A protein surface that mixes aromatic and aliphatic side chains with charged groups and exposed loop backbone poses a problem of competing needs. A binder must cover the nonpolar patches without crowding them, while supplying partners for any polar groups that it takes away from water. A nanobody faced this problem on a bacterial peptidoglycan-N-acetylglucosamine deacetylase. Every structure and effect described here was predicted by computation, and none rests on a binding measurement.

Target sequence: MLTSSKAEKPKRVALSFDDGPNPTITPRVLEALGRYGIKAAFFVCGANVKRCPCIVKLIDKEGHIVGNHTYSHSFLLTLTGLALGETLKTQEMLRDILGKDMRFFRPPWGISNPFFIRRLKRMGFRIVPFDVIAYDWKKGVKAEDIVMRVKRYVKEGSIVLLHDGDETKEHADRMEVVKAIPGIVESLRALGYEFVRVDEIVGERT

Starting nanobody sequence: QVQLVESGGGLVQAGGSLRLSCAASGSIFRLHAVGWYRQAPGKQRELVAAIAVKEITFYADSVKGRFTLSRDNAKNTVYLQMNSLKPEDTAVYYCNVFSENNYWGQGTQVTVSS

Computed backbone of the complex, before any changes:
């Protein structure tokens, strides 16, 4: 449906995954999303990209958004607003791999330093927030907990934060996230949600 | 609009303790990192402590080991437990949300007498 002043629009939700790529977890996330025909966003750290550049190509090839998540996921650099050099390093790596600049950035740790963010915007980046946290990084978390938390907080236009990695660590225990994808998709579709990419939502948040 | 309200300041003797609270309207603390700053008369505002969404924390060297920052997302509140207070900790304490809009509270006075 292109436009209608009287038509009821479906409720929209976007999934996003921070801290990838991970050689074990990210392909399983992609497989699960593919089974449901869903496109999502993946905010990747440069150190992880260096280890797994082919997975970044796969994310892009399957129609997902690849976004920049700094190089090292440094808490201190993000907090102090000094992460520009890292961000540009990751951007160059992604440009070399994908043949294009990434349009989207998400700050690590939920830290939006205003000077850093303003500088990124002037360079053409769009900053992608999140509205729903499932606490999927907590030790002992189960897929059913993740699904329950997403259902509890989701609303029209929500961007859901999940993780397919663990900062820049080589190994990540994120199988409960993979397991949660079917429950998230099935339950939100049953509630009338349509899954869209983040660029369909953030363009309306100007 | 988001409103941040600091409380818990006051007068305390050196060596004493205070617990500052920062309450927000809405769910802003659940989604953003939060910091405590302080400003003594005639000095620049300095970052004292910060807590990220994943609860990793930062402490300035001058307060490390004495101050503890915590977050209660159910109450939309961030706490700064200040122990072993010194006269040089005397300042107005402000909470701040590390969001694009950079929200600040009104501040709460902490005065540490010798």
């Amino acid at each position: 449906m292109l436009t209608s002043s009287k038509a009821e629009k479906p409720k929209r939700v976007a999934l996003s995954f921070d801290d990838g790529p991970n050689p074990t977890i990210t392909p399983r996330v992609l497989e699960a999303l593919g089974r449901y025909g869903i496109k999502a966003a993946f905010f990747v750290c440069g150190a992880n990209v260096k280890r797994c550049p082919c997975i970044v190509k796969l994310i892009d090839k399957e129609g997902h958004i690849v976004g920049n998540h700094t190089y090292s996921h440094s808490f201190l650099l993000t907090l102090t607003g000094l992460a520009l050099g890292e961000t540009l390093k990751t951007q160059e790596m992604l440009r070399d791999i994908l043949g294009k600049d990434m349009r989207f950035f998400r700050p690590p740790w939920g830290i939006s330093n205003p000077f850093f963010i303003r500088r990124l915007k002037r360079m053409g980046f769009r900053i992608v927030p999140f509205d729903v946290i499932a606490y999927d990084w907590k030790k002992g978390v189960k897929a059913e907990d993740i699904v329950m938390r997403v259902k509890r907080y989701v609303k029209e236009g929500s961007i859901v934060l999940l993780h397919d990695g663990d900062e820049t660590k080589e190994h990540a225990d994120r199988m409960e996230v993979v397991k949660a994808i079917p429950g998230i998709v099935e339950s939100l579709r049953a509630l009338g949600y349509e899954f869209v990419r983040v660029d369909e939502i953030v363009g309306e948040r100007t | 609009q988001v409103q941040l309200v600091e409380s818990g300041g006051g007068l305390v003797q050196a060596g004493g303790s205070l617990r500052l609270s920062c309450a927000a309207s809405g769910s802003i603390f659940r989604l953003h990192a939060v910091g405590w700053y302080r400003q003594a008369p005639g000095k620049q505002r300095e970052l004292v402590a910060a807590i990220a969404v994943k609860e990793i924390t930062f402490y300035a060297d001058s307060v490390k080991g004495r101050f503890t920052l915590s977050r209660d997302n159910a109450k939309n509140t961030v706490y700064l437990q200040m122990n072993s207070l010194k006269p040089e900790d005397t300042a107005v304490y402000y909470c701040n949300v590390f969001s694009e809009n950079n929200y600040w509270g009104q501040g709460t006075q902490v005065t540490v007498s010798s």

Residues are numbered sequentially along each chain, without an antibody numbering scheme. All mutations were in the nanobody, most in its three binding loops, CDR1 to CDR3. Each step was made from, and compared with, the working design, meaning the most favorable sequence up to that point.

## Step 1: Position 31

Leucine 31 in CDR1, which rested against the target's Phe130, Asp131 and Ile133, was mutated to asparagine. This was predicted to destabilize the complex, and leucine stayed. Asparagine hydrogen-bonded to the backbone of Phe130 and Asp131 but lost Ile133. The new bonds probably could not repay the loss of nonpolar contact and the cost of stripping water from an amide.

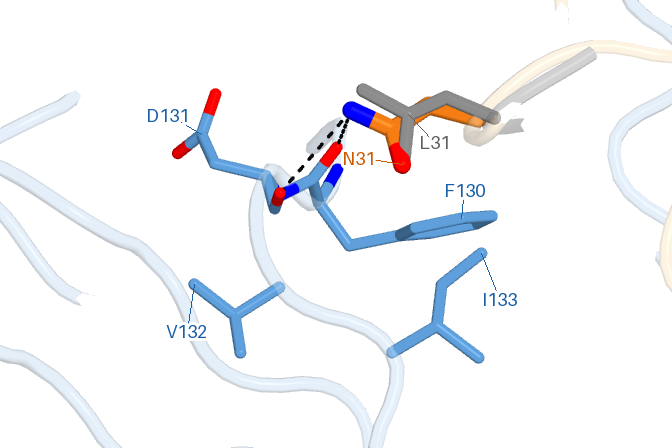
Leucine 31 to asparagine beside Phe130, Asp131 and Ile133, with the old side chain gray, the new one orange and the target's residues blue. The close-ups each come from a single predicted structure, whose polar contacts are dashed; the discussion ignores those that don't recur across predictions.

## Step 2: Position 53

Valine 53 in CDR2 only grazed the target's Trp109, Gly110, Ile133 and Trp137, and was mutated to leucine. The mutation was predicted to stabilize the complex and entered the working design.

Leu53 settled against Trp109, Gly110 and Phe130, and its backbone hydrogen-bonded to that of Trp109. The nanobody's neighboring Ala52 shifted its contact from Trp109 to Ile111. One extra carbon apparently let the side chain fill space that valine could not reach.

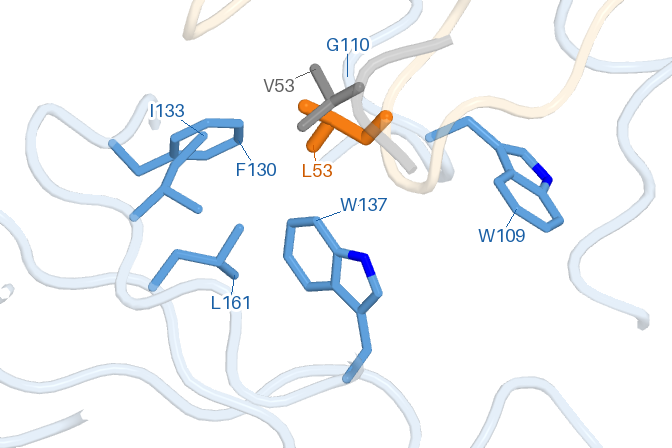
Valine 53 to leucine among the target's Trp109, Gly110, Phe130 and Trp137.

## Step 3: Position 53

Leucine 53, now touching the target's Trp109, Gly110 and Phe130, was mutated to glycine. The predicted result was a greatly destabilized complex, so leucine was retained. The variant could not be placed reliably on the target. Removing the side chain presumably left a nonpolar cavity and made the loop more flexible.

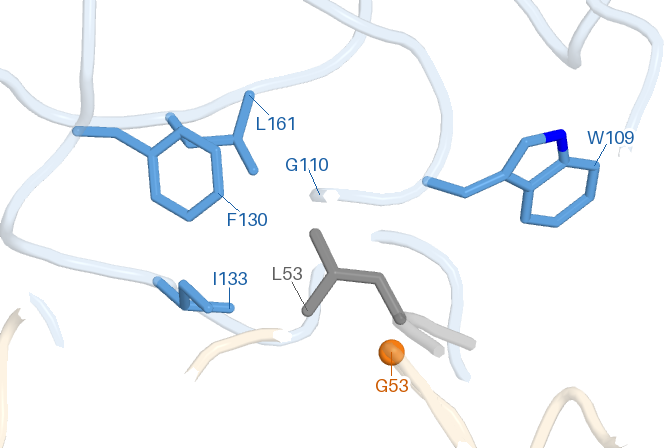
Leucine 53 to glycine, overlaid on the earlier design's pose, near the target's Trp109, Gly110 and Phe130.

## Step 4: Positions 52 and 56

Two CDR2 mutations came together: alanine 52 to leucine and isoleucine 56 to tyrosine. The alanine had touched the target's Ile111, and the isoleucine its Phe75 and Trp109. The pair was predicted to destabilize the complex severely and was discarded. No trustworthy binding arrangement emerged. Both replacements added bulk, which suggested crowding, but neither could be blamed individually.

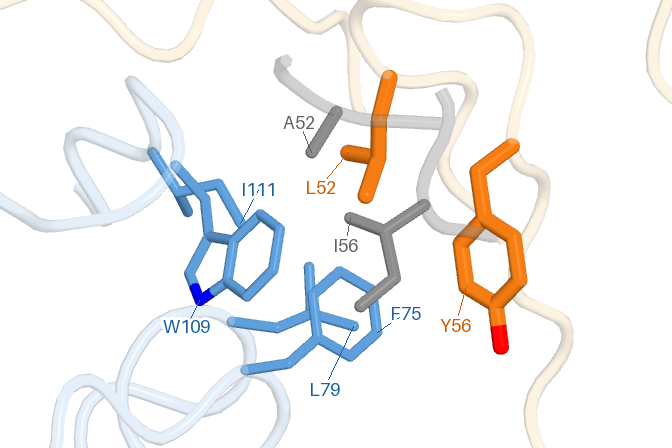
Alanine 52 to leucine and isoleucine 56 to tyrosine, with the target's Phe75, Leu79, Trp109 and Ile111.

## Step 5: Position 54

Lysine 54 in CDR2 was mutated to threonine. The lysine had formed a salt bridge with the target's Asp19 and lain against Trp109, Trp137 and His163, though it also approached the like charge of Arg174. Threonine was predicted to destabilize the complex and was not kept.

It still touched the tryptophans but lost the salt bridge and His163, while the nanobody's Leu53 lost its contact and backbone bond with Trp109. Lysine's reach to Asp19 seemed to be worth more than relief from any repulsion by Arg174.

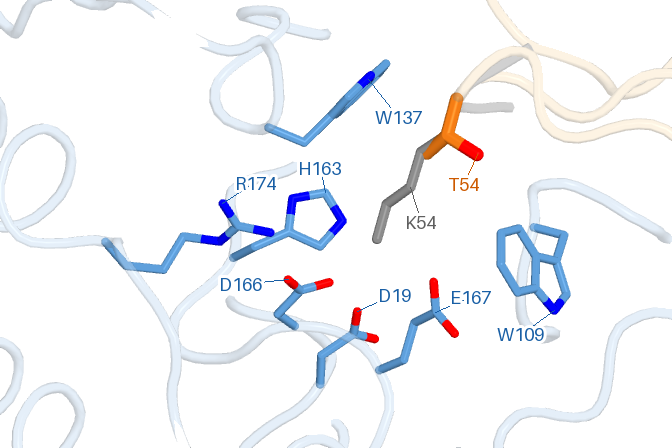
Lysine 54 to threonine near the target's Asp19, Trp109, Trp137, His163 and Arg174.

## Step 6: Position 98

Phenylalanine 98 in CDR3 touched the target's Leu79 and Ile111 and shared a backbone hydrogen bond with Ser112. It was mutated to tyrosine. Predicted stability was essentially unchanged, and phenylalanine stayed. Tyrosine preserved these interactions and leaned against Ser112 as well. Its hydroxyl found no hydrogen-bond partner on the target, which may explain why it added little.

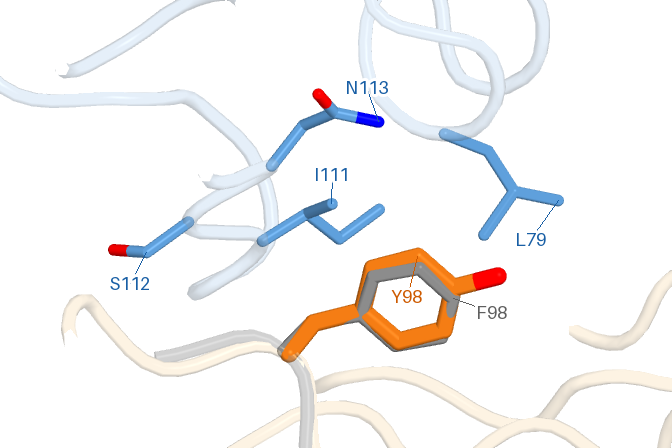
Phenylalanine 98 to tyrosine beside the target's Leu79, Ile111 and Ser112.

## Step 7: Position 31

Leucine 31, still against the target's Phe130, Asp131 and Ile133, was mutated to tryptophan. The larger residue was predicted to destabilize the complex and was dropped. Of those partners it kept only Ile133, and in CDR3 Glu100 lost touch with the target's Ile117 while Phe98 gained contact with Ser112. Taken with step 1, this suggested that position 31 needed the right shape as well as nonpolar character.

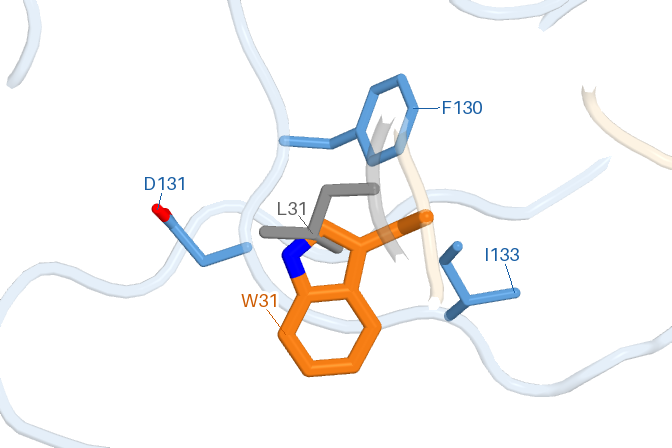
Leucine 31 to tryptophan beside the target's Phe130, Asp131 and Ile133.

## Step 8: Position 30

Arginine 30 in CDR1, which leaned on the target's Tyr153, was mutated to glutamine. The complex was predicted to be about as stable as before, and the working design kept arginine. Glutamine merely brushed Ile133, Tyr135 and Arg149, and the nanobody's Glu100 again lost Ile117. The contact with Tyr153 therefore appeared dispensable.

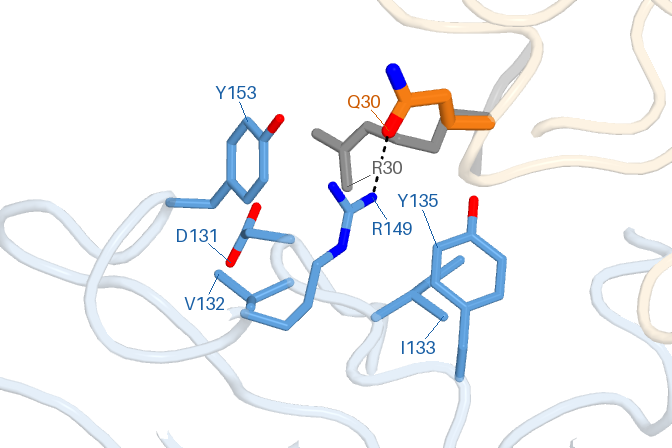
Arginine 30 to glutamine near the target's Ile133, Tyr135, Arg149 and Tyr153.

## Step 9: Position 56

Isoleucine 56, lying against the target's Phe75 and Trp109, was mutated to leucine. This exchange of isomers was predicted to destabilize the complex, so it was rejected. Leucine touched the same rings, and the contacts offered no explanation for the difference.

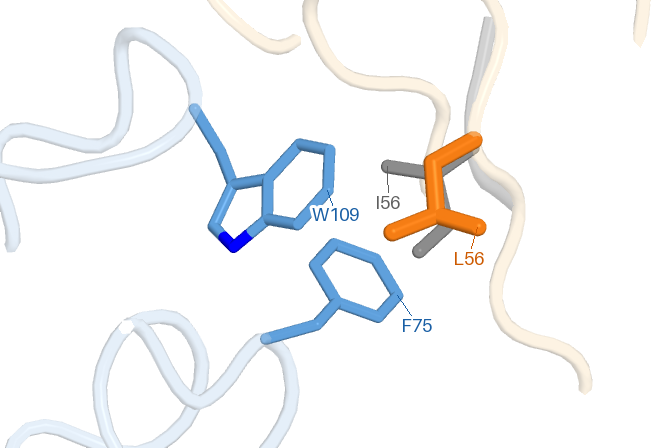
Isoleucine 56 to leucine beside the target's Phe75 and Trp109.

## Step 10: Position 56

Isoleucine 56, with the same aromatic partners, was next mutated to lysine. The mutation was predicted to stabilize the complex and was carried forward.

Lysine also lay against the target's Phe75 and Trp109, so the contacts alone did not account for the gain. Its unbranched chain may have fitted the rings better than either branched residue, while leaving its charge in water or near an aromatic face.

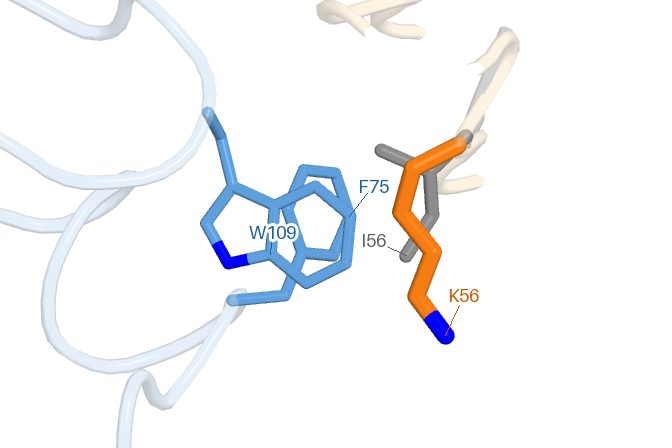
Isoleucine 56 to lysine beside the target's Phe75 and Trp109.

## Step 11: Positions 34, 56, 99 and 100

This step combined valine 34 to threonine, lysine 56 to isoleucine, serine 99 to threonine and glutamate 100 to glycine. Val34 had no persistent contact with the target, Lys56 touched its Phe75 and Trp109, Ser99 grazed Ser112, and Glu100 formed a salt bridge with Lys121. Together the mutations were predicted to destabilize the complex, and none was kept.

The first three positions had the same contacts as before, whereas Gly100 lost the salt bridge and only skimmed Ser112 and Pro114. That loss and the reversal of step 10 were both plausible causes.

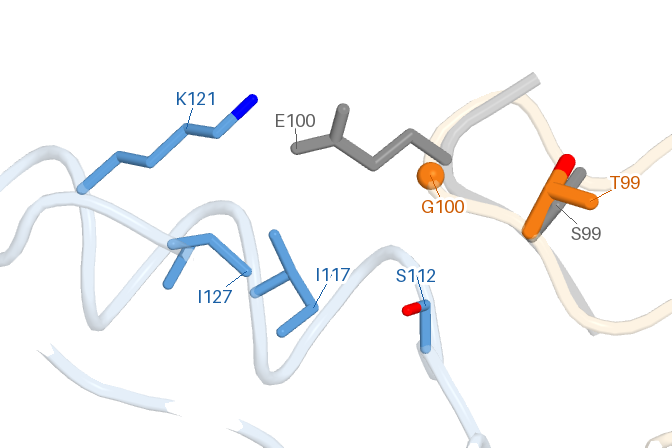
Glutamate 100 to glycine and serine 99 to threonine, with the target's Ser112, Ile117, Lys121 and Ile127.

## Step 12: Position 50

Alanine 50 in CDR2, in contact with the target's Leu79, was mutated to isoleucine. A destabilized complex was predicted, and alanine remained. Isoleucine reached no partner beyond Leu79. Because the nanobody's Leu47, Phe58 and Phe98 also gathered around that residue, there may have been little room for more than a methyl group.

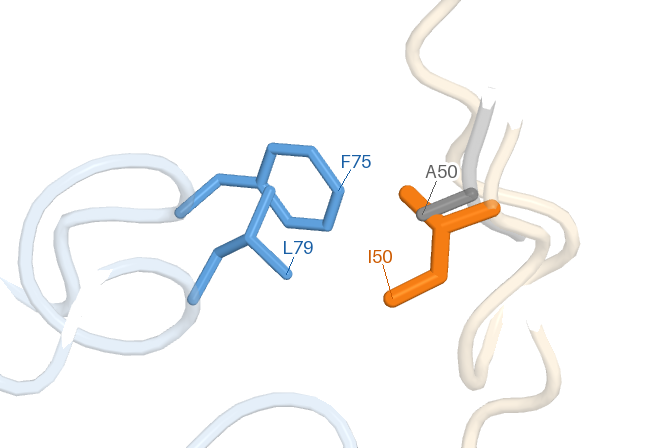
Alanine 50 to isoleucine near the target's Phe75 and Leu79.

## Step 13: Positions 30, 32, 33 and 52

The mutations were arginine 30 to glutamate, histidine 32 to asparagine, alanine 33 to glycine and alanine 52 to glycine. On the target, Arg30 had touched Tyr153 and His32 had grazed Gly110. Ala33 had touched Ile111 and shared a backbone hydrogen bond with Gly110, while Ala52 had rested on Trp109 and Ile111. The combination was predicted to stabilize the complex and became the working design.

Glu30 formed a salt bridge with the target's Arg149, hydrogen-bonded to Tyr135, and lay against Ile133 and Tyr135. Asn32 still grazed Gly110, Gly33 kept the backbone bond but lost Ile111, and Gly52 made only light contacts. Charge pairing was an attractive explanation, since neutral glutamine at position 30 had made little difference. Glutamate was never tested alone, however, and the smaller neighbors may have helped the loops settle.

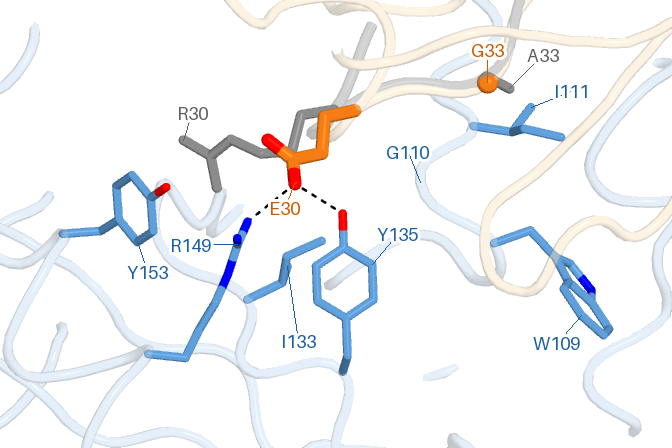
Arginine 30 to glutamate and alanine 33 to glycine, with the target's Gly110, Ile111, Tyr135 and Arg149.

## Step 14: Position 102

Asparagine 102 in CDR3, which touched the target's Pro114, was mutated to valine. The substitution was predicted to destabilize the complex and was set aside.

Valine still touched Pro114, but the nanobody's Phe98 lost its backbone bond to Ser112, and Glu100 traded its salt bridge with Lys121 for a hydrogen bond involving backbone. The branched side chain probably disturbed the loop, so that the cost appeared at neighboring residues.

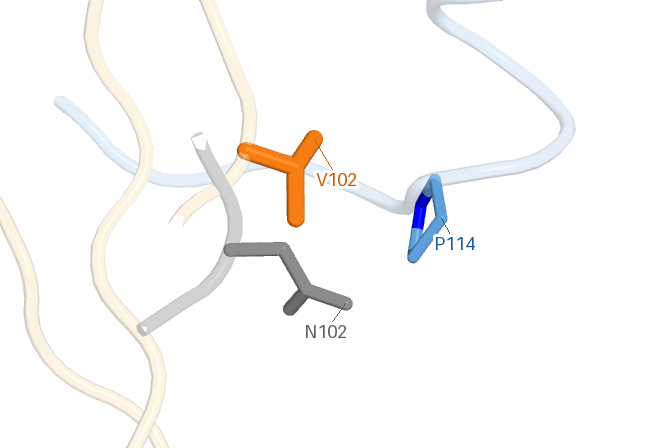
Asparagine 102 to valine beside the target's Pro114.

## Step 15: Positions 31, 32, 53 and 99

This step joined leucine 31 to isoleucine, asparagine 32 to aspartate, leucine 53 to tyrosine and serine 99 to glycine. Leu31 had covered the target's Phe130, Asp131 and Ile133, and Leu53 its Trp109, Gly110 and Phe130. Asn32 and Ser99 had only brushed Gly110 and Ser112, respectively.

The set was predicted to destabilize the complex greatly and was abandoned. The variant's position on the target was too uncertain for contacts to be assigned. Reshaping both leucines around Phe130 may have spoiled the fit, although the other mutations could have contributed.

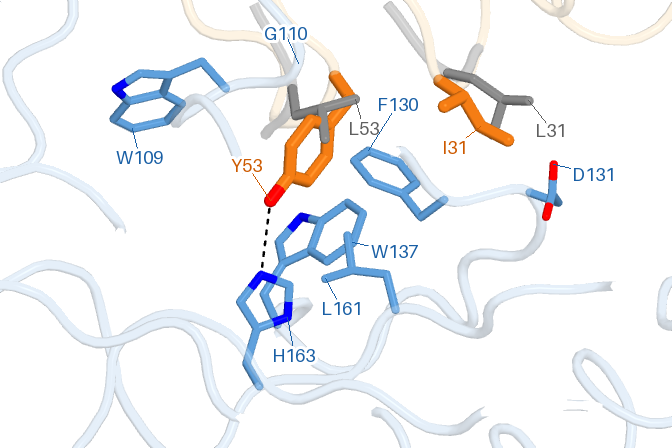
Leucine 53 to tyrosine and leucine 31 to isoleucine, with the target's Trp109, Gly110, Phe130 and Asp131.

## Step 16: Positions 29 and 98

Phenylalanine 29 in CDR1 was mutated to isoleucine, and phenylalanine 98 to lysine. Phe29 had no lasting contact with the target, whereas Phe98 touched its Leu79 and Ile111 and bonded to the Ser112 backbone. Predicted to stabilize the complex, both mutations joined the working design.

Ile29 likewise made no lasting contact, and Lys98 preserved the interactions of the old residue. The gains lay elsewhere: framework Asn73 hydrogen-bonded to the target's Tyr135, Glu100 touched Ile127, and Asn102 hydrogen-bonded to the Ser112 backbone. The nanobody may have seated itself slightly differently, through either mutation or both.

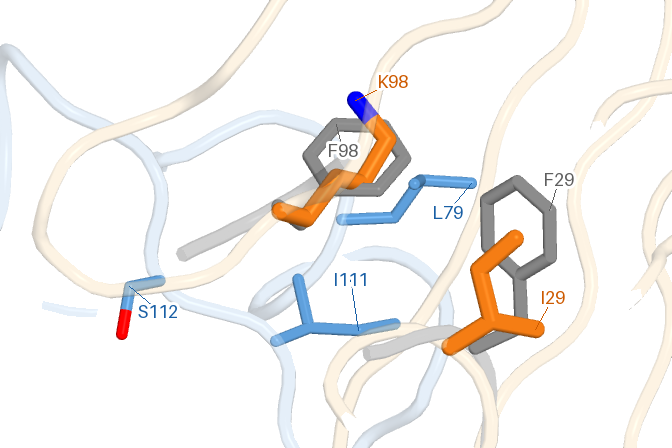
Phenylalanine 98 to lysine and phenylalanine 29 to isoleucine, with the target's Leu79, Ile111 and Ser112.

## Step 17: Position 53

Leucine 53 to tyrosine was now tried alone, at the position touching the target's Trp109, Gly110 and Phe130. It was predicted to destabilize the complex, though less than the combination in step 15, and leucine stayed. Tyrosine kept these contacts and the backbone bond to Trp109, and also reached Leu161. The additional contact was of no net benefit, perhaps because the rigid ring was crowded or its hydroxyl was buried without a partner.

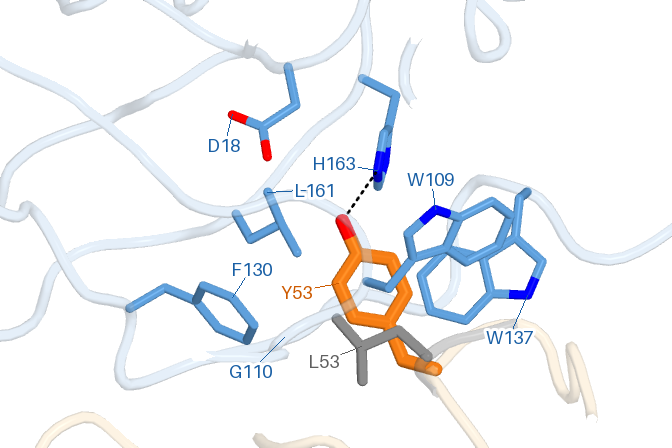
Leucine 53 to tyrosine among the target's Trp109, Gly110, Phe130 and Leu161.

## Step 18: Position 98

Lysine 98, against the target's Leu79 and Ile111 and bonded to the Ser112 backbone, was mutated to methionine. The mutation was predicted neither to stabilize nor to destabilize the complex appreciably, so lysine was kept. Methionine made the same interactions, which suggested that lysine's nonpolar stem mattered more here than its charge.

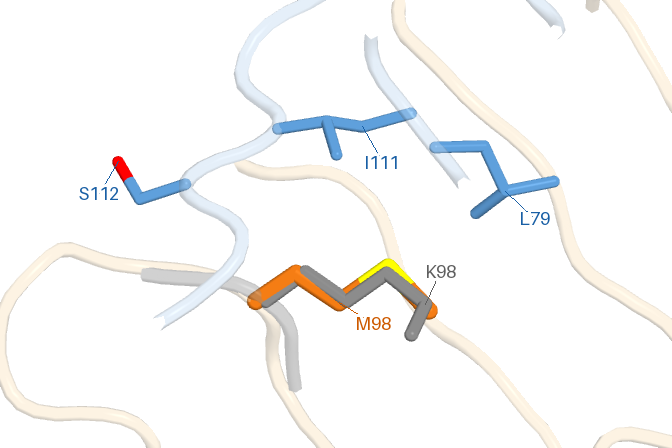
Lysine 98 to methionine beside the target's Leu79, Ile111 and Ser112.

## What the target favored

The best design overall came from step 16. It carried Ile29, Glu30, Asn32, Gly33, Gly52, Leu53, Lys56 and Lys98, and was predicted to form a far more stable complex than the starting nanobody, with a confidently modelled interface.

Final nanobody sequence: QVQLVESGGGLVQAGGSLRLSCAASGSIIELNGVGWYRQAPGKQRELVAAIGLKEKTFYADSVKGRFTLSRDNAKNTVYLQMNSLKPEDTAVYYCNVKSENNYWGQGTQVTVSS

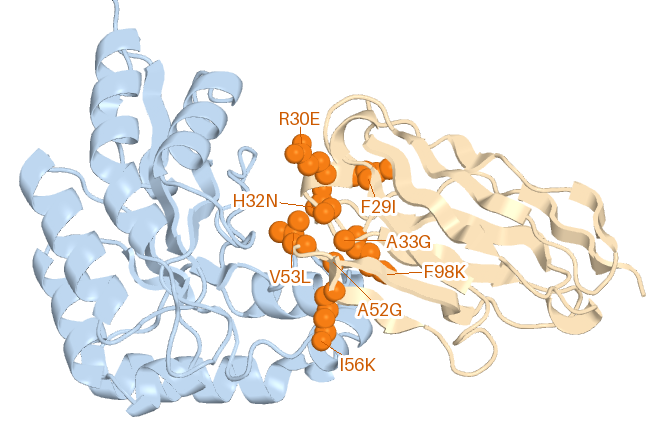
The whole final complex, with the target pale blue, the nanobody pale orange and the side chains that differ from the start as orange spheres.

The predictions favored a nonpolar center of closely matched size. Leucine suited both nanobody positions 31 and 53, on the target surface formed by Trp109, Gly110, Phe130 and Ile133. A small Ala50, together with Leu47 and Phe58, covered the target's Leu79, and lysine was preferred at position 56 against Phe75 and Trp109. Position 98 accepted several side chains with a substantial nonpolar portion. Backbone hydrogen bonds from nanobody positions 33, 53 and 98 to the target's Gly110, Trp109 and Ser112 held the loops in register.

Around that center, the favored design paired opposite charges: its Lys54 with the target's Asp19 and Glu167, its Glu30 with Arg149, and its Glu100 with Lys121. Of these, only Lys54 was tested in isolation. Asparagine was preferred to valine at position 102.

The predictions argued against polar or oversized residues at position 31, shrinking or enlarging Leu53, adding bulk at position 50 or at 52 and 56 together, and replacing Lys54 with a short neutral residue. An added contact was favored only when it also suited the space available and the chemistry around it.